# Fitting a helical minibinder to a response regulator

How does a binder cover a greasy patch bordered by charges of both signs? This site, on a response regulator transcription factor from Actinomycetes, sets leucine, alanine, glycine and proline among polar and charged neighbours. Burying nonpolar surface is generally favorable, but any polar group stripped of water needs a new partner.

The target sequence, which may be one domain of the protein: MIRLLVADDQRLAREGLRQLLSHEPDIAFLGAARDGAELVEMAGRLRPDVVLTDIRMPGIDGITAIRRLMAGPHCPPVIALTTFDTDAYLFGALEAGAVGFLLKDGDPDLYPAAVRAAHKGHGLIDPQVTRRLVHRYATPGPHAAAPKAPTRPTAAPDAAPAAVPELTARETQVLRLLALGRSNTEIADDLGIAAGTAKIHVSRILTKIGVRTRVQAAIYAYRTGLVEEDEQP

The starting minibinder, 85 residues long: SDRSTDEFKEAIRRAKELRDRAKRLIREMLPEDPYLRIMKLALHNVKKALRYPAPAAIMQKRVRIFDQLIRQLVAESEKWLRRQQ

Folding the sequences together gives this model.
Amino acid sequence: MIRLLVADDQRLAREGLRQLLSHEPDIAFLGAARDGAELVEMAGRLRPDVVLTDIRMPGIDGITAIRRLMAGPHCPPVIALTTFDTDAYLFGALEAGAVGFLLKDGDPDLYPAAVRAAHKGHGLIDPQVTRRLVHRYATPGPHAAAPKAPTRPTAAPDAAPAAVPELTARETQVLRLLALGRSNTEIADDLGIAAGTAKIHVSRILTKIGVRTRVQAAIYAYRTGLVEEDEQP
Amino acid sequence: SDRSTDEFKEAIRRAKELRDRAKRLIREMLPEDPYLRIMKLALHNVKKALRYPAPAAIMQKRVRIFDQLIRQLVAESEKWLRRQQ
Repeated sequence: MIRLLVADDQRLAREGLRQLLSHEPDIAFLGAARDGAELVEMAGRLRPDVVLTDIRMPGIDGITAIRRLMAGPHCPPVIALTTFDTDAYLFGALEAGAVGFLLKDGDPDLYPAAVRAAHKGHGLIDPQVTRRLVHRYATPGPHAAAPKAPTRPTAAPDAAPAAVPELTARETQVLRLLALGRSNTEIADDLGIAAGTAKIHVSRILTKIGVRTRVQAAIYAYRTGLVEEDEQP
Repeated sequence: SDRSTDEFKEAIRRAKELRDRAKRLIREMLPEDPYLRIMKLALHNVKKALRYPAPAAIMQKRVRIFDQLIRQLVAESEKWLRRQQ
């Protein structure tokens, strides 16, 4: 039984999610918080296996709640619910350590799948969220363009330009496919390698570029120019 | 003709009515209605209960809860729509 806690500020949304997730035989719905403060309090008390939270909530938002959960002794994996209109909240949740991202108006069957993936130590990201993140970096914006263009121009050796130092050609190919939203299985098929081998490459890339998640790696690839907007899978 | 068999058939019939009602509501709701995505989730929940039915007592409880959520969504959507005018 996967012990699940959710958070959403809309009462009817919480009820809809309760109905959706209570039908799953392997999910125990522990409750639904109305805001970030209640989420943190309930998570400490109930010790869920997985948290599913809206990232845009009044008061203490989901980003702050994720940071508090990650600072505590029981760090459940967190799946963020998002819309396309709040890039700042999306990036904040990513930096706070969210391991999965779902669209609030996406396919509801992804919700139980994301909960199961997070419980197994993986992340599930709706492909439309991945493409939004990468297109945001490919298109100039007030925050996306300015801080990323001037990386360390006079770099120490360990702070060389955020360009991809020391990635092999194979690792660069894997990173490009990952940034285009390909799964490990799809990457393996594209490169003619075993899925387990693709998983190892992805893990090594995350370590090498200093990120914790696939979404962070995709963002890195666009920030450093490894993937262009018109590139096709 | 067991009493639980009749209760099951009635719960299925009512769930089918809720499914059809939610489908019509979704077609009529504005794309920007903040309750549209919750109504789509409500429809999904009804469809799932019809696909994977439970025993009569559980199905009856589910159908009452589905109906309550859908009616509340209609009420909130109508309030929202009046504020847009």

All structures and binding effects described here are computed, not measured. Each mutant is compared with its parent, the best design up to that point.

## The binder's second helix

What happens when Leu41Tyr puts a phenol ring on the second helix?

Result: Predicted affinity is lower. Binder Leu41 lies against the target's Gly16, Leu17, Leu20 and Pro108. The mutant has no reliable modelled position, but tyrosine may be too bulky for this nonpolar patch.

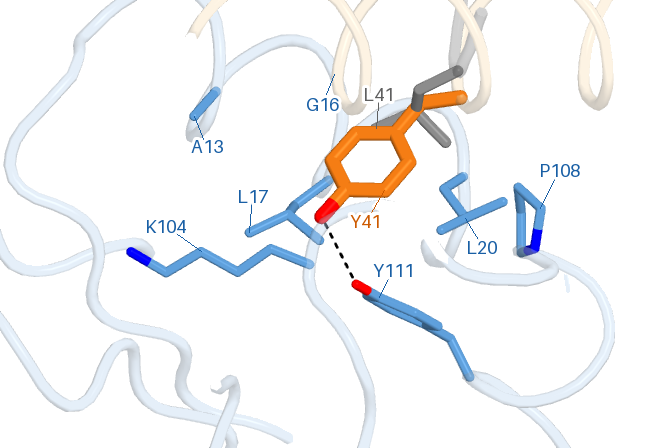
Leu41Tyr, with the old side chain gray, the new one orange and target residues blue, including Gly16, Leu17, Leu20 and Pro108. Throughout, dashed lines are the polar contacts of just the one model drawn; the discussion ignores those that don't recur across predictions.

How does Lys48Gln, which removes a charge two turns along, fare?

Result: It is predicted to impair binding. The parent's Lys48 forms a salt bridge with target Glu24. Neutral glutamine cannot, which probably explains the loss, although its own contacts are uncertain.

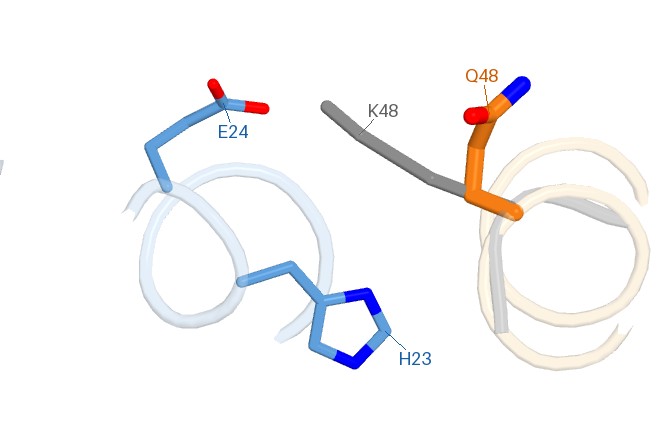
Lys48Gln, overlaid on the parent's pose, with target His23 and Glu24.

What does reversing a charge with Arg37Glu do?

Result: The mutant is less likely to bind, by the model. Binder Arg37 touches target Lys104 and Asp105, despite sharing the lysine's charge. Glutamate might trade that repulsion for one with Asp105, but no dependable structure confirms this.

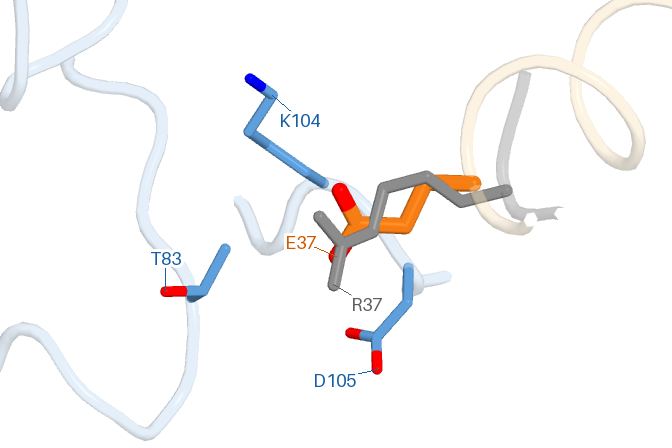
Arg37Glu with target Thr83, Lys104 and Asp105.

What follows from enlarging the next residue with Ile38Phe?

Result: Predicted affinity falls. Binder Ile38 rests on target Leu12 and Ala13. The model cannot place the mutant with confidence; since both side chains are hydrophobic, size or shape is the likelier cause.

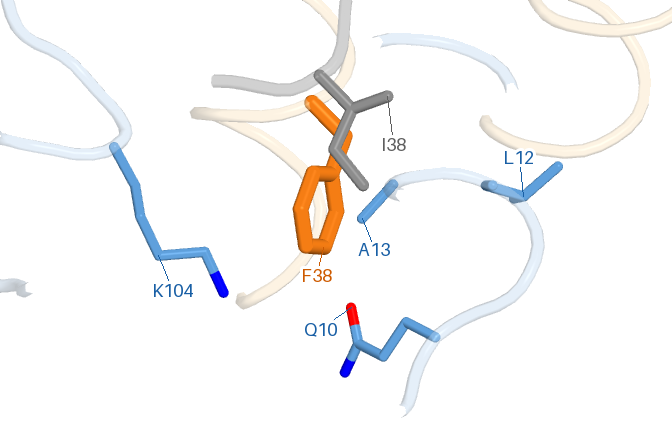
Ile38Phe with target Gln10, Leu12, Ala13 and Lys104.

## Around the target's Leu20 and His23

Does adding a hydroxyl on the third helix, through Phe66Tyr, matter?

Result: The replacement is predicted to impair binding. Binder Phe66 lies against target Gln19 and His23. A hydroxyl could crowd them or lose water without gaining a partner, though the tyrosine's placement is unresolved.

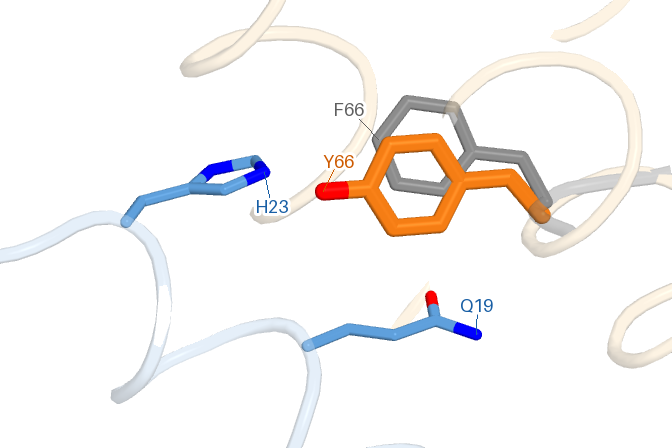
Phe66Tyr, overlaid on the parent's pose, with target Gln19 and His23.

What if Asn45Ser shortens a polar side chain on the second helix?

Result: Binding becomes less likely, by the model. Binder Asn45 hydrogen-bonds to the target backbone at Gly16 and Leu20 and touches Gln19 and Leu20. Serine may be too short to do the same, but this mutant's docking is uncertain.

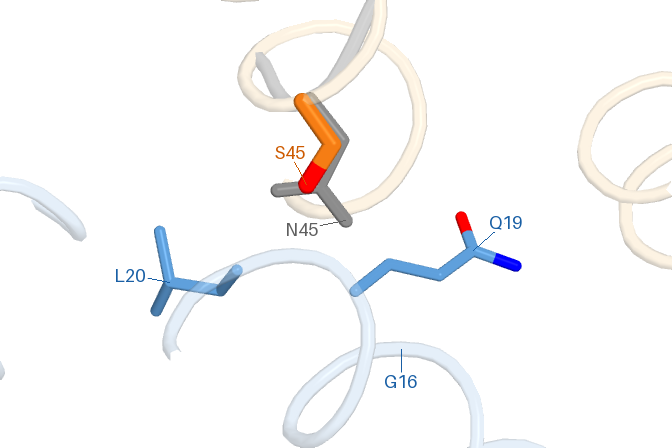
Asn45Ser, overlaid on the parent's pose, with target Gly16, Gln19 and Leu20.

How does exchanging rings next door, with His44Tyr, turn out?

Result: Predicted affinity is lower. Binder His44 sits against target Pro108 and hydrogen-bonds to Asp109. The longer tyrosine plausibly cannot satisfy both at once, although no trustworthy complex emerges to check.

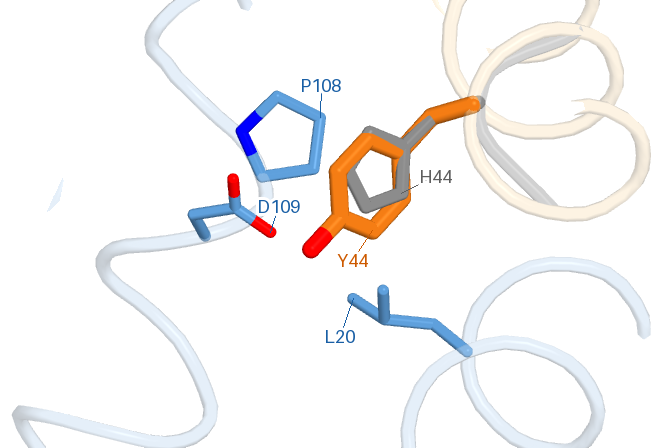
His44Tyr, overlaid on the parent's pose, with target Leu20, Pro108 and Asp109.

What comes of making a third-helix position nonpolar with Arg62Leu?

Result: This mutant is less likely to bind, by the model, so the starting design remains the parent. Binder Arg62 both touches and hydrogen-bonds to target His23. Leucine's contacts are unknown, but its side chain cannot supply that bond.

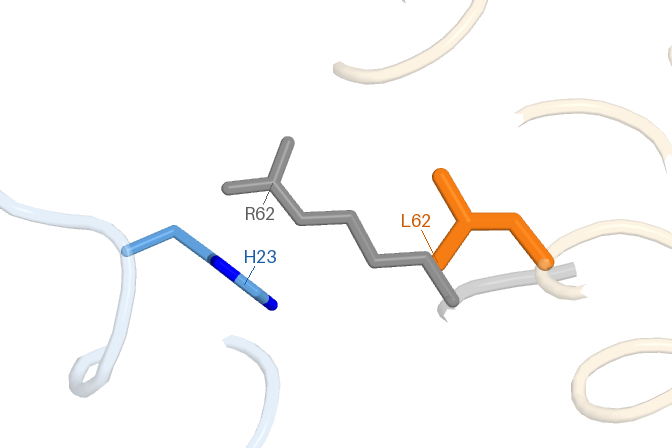
Arg62Leu with target His23.

## Around the target's Arg11 and Leu12

What happens when Gln72Glu turns a third-helix amide into an acid?

Result: Predicted affinity is much higher, and this mutant becomes the parent. Binder Gln72 hydrogen-bonds to target Arg11 and leans on Leu12. Glutamate keeps the Leu12 contact and forms a salt bridge with Arg11. The two side chains are nearly identical in shape, so charge is the likely source of the gain.

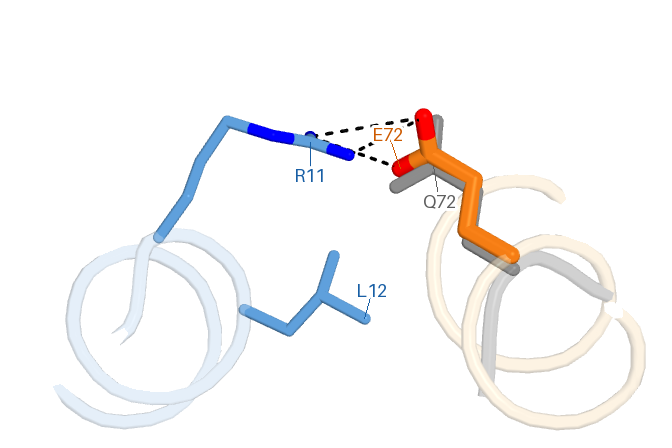
Gln72Glu with target Arg11 and Leu12.

Does moving a side-chain branch on the second helix, with Ile38Leu, make a difference?

Result: It is predicted to improve binding and is carried forward alongside Glu72. Leucine covers target Leu12 and Ala13 as isoleucine does, while binder Leu41 loses its contact with target Leu17. These contacts do not explain the gain; leucine may simply fit better than either isoleucine or phenylalanine.

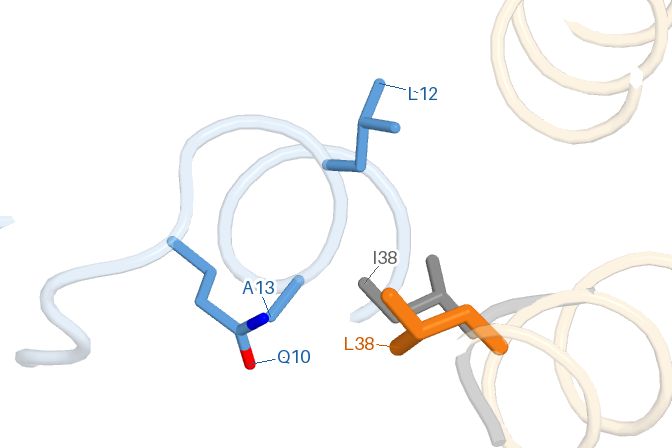
Ile38Leu with target Gln10, Leu12 and Ala13.

## The nonpolar centre and its rim

How does this parent respond to Leu41Phe, a ring without a hydroxyl?

Result: Predicted affinity is far lower. Binder Leu41 now contacts target Gly16, Leu20 and Pro108, whereas the mutant finds no convincing arrangement. With tyrosine also disfavored, the ring's bulk seems a better explanation than polarity.

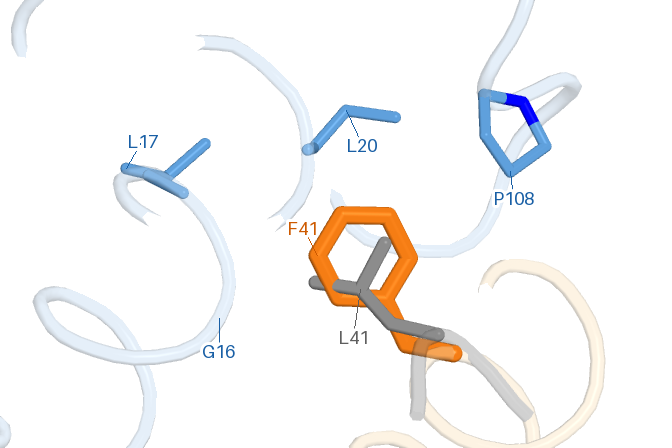
Leu41Phe with target Gly16, Leu17, Leu20 and Pro108.

What does Arg62Leu do with Leu38 and Glu72 present in the binder?

Result: It is predicted to impair binding severely. The parent's Arg62 still touches and hydrogen-bonds to target His23, and again the mutant cannot be placed reliably. Both comparisons suggest that arginine's reach or polarity matters.

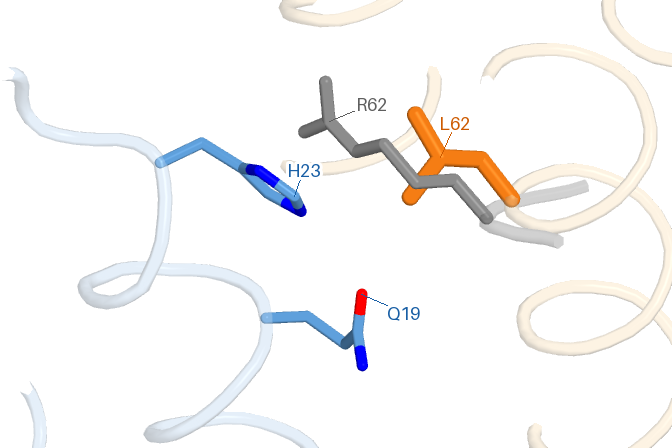
Arg62Leu with target Gln19 and His23.

## Along the binder's third helix

What if Glu72Phe exchanges the acid for an aromatic ring?

Result: The mutant is far less likely to bind, by the model. Binder Glu72 pairs with target Arg11 and touches Leu12. Phenylalanine's position is uncertain, but any nonpolar contact it offers apparently cannot repay the lost salt bridge.

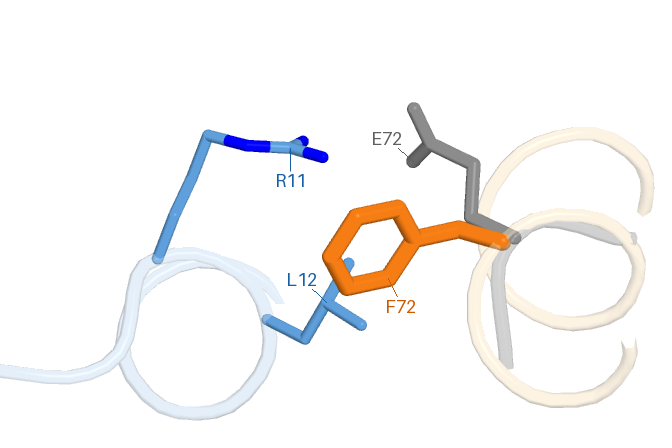
Glu72Phe, overlaid on the parent's pose, with target Arg11 and Leu12.

How does Ile65Glu, which swaps a hydrocarbon for a charge, fare?

Result: Predicted affinity is higher, and the replacement joins the parent. Binder Ile65 rests against target Glu15 and Gln19. Glu65 instead makes a salt bridge with target Arg18 and a backbone hydrogen bond to Gln19. These appear to outweigh its closeness to the negative Glu15.

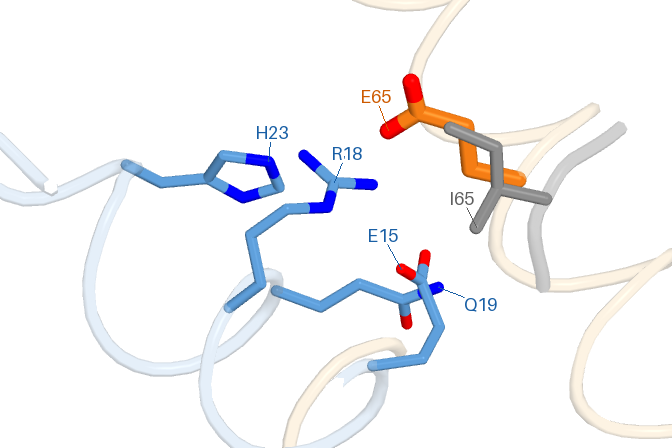
Ile65Glu with target Glu15, Arg18, Gln19 and His23.

What does shortening an acid by one carbon, with Glu72Asp, change?

Result: Predicted affinity is about the same, and the parent keeps Glu72. Aspartate preserves the salt bridge with target Arg11 and the contact with Leu12, while binder Lys61 comes near the likewise positive target Arg18. Charge seems to matter more than length at position 72.

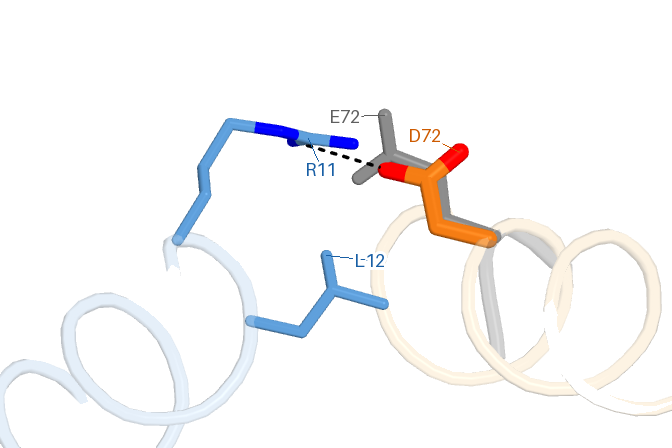
Glu72Asp with target Arg11 and Leu12.

## The whole interface

The best design carries Ile38Leu + Ile65Glu + Gln72Glu. Its interface is confidently modelled, and its predicted affinity is far higher than that of the start.

Its sequence: SDRSTDEFKEAIRRAKELRDRAKRLIREMLPEDPYLRLMKLALHNVKKALRYPAPAAIMQKRVREFDQLIRELVAESEKWLRRQQ

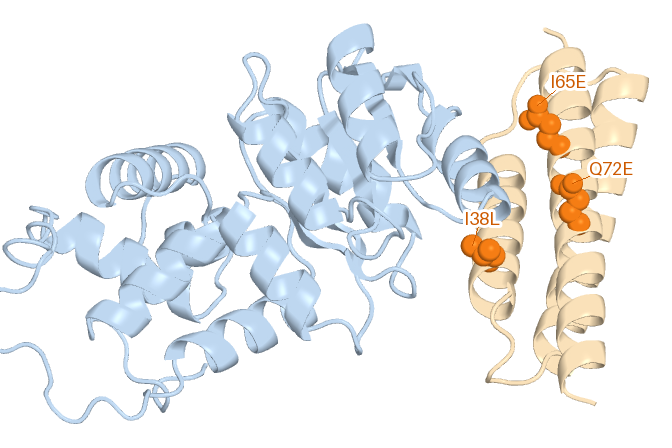
The final complex, with the target pale blue, the binder pale orange and the side chains of Ile38Leu + Ile65Glu + Gln72Glu as orange spheres.

What does this target want from a binder? At the centre, the predictions favor leucine at binder positions 38 and 41, covering target Leu12, Ala13, Gly16, Leu20 and Pro108. At the rim they favor complementary charges: either acid at 72 for target Arg11, glutamate at 65 for Arg18, and lysine at 48 for Glu24.

They also favor keeping the binder's Arg37, His44, Asn45, Arg62 and Phe66, although each is compared with only one alternative, and Arg62 touches target His23 without a hydrogen bond in the final model. The changes to avoid, by these predictions, are aromatic rings at 38, 41 or 72, tyrosine at 44 or 66, serine at 45, and loss of the positive side chains at 37, 48 and 62.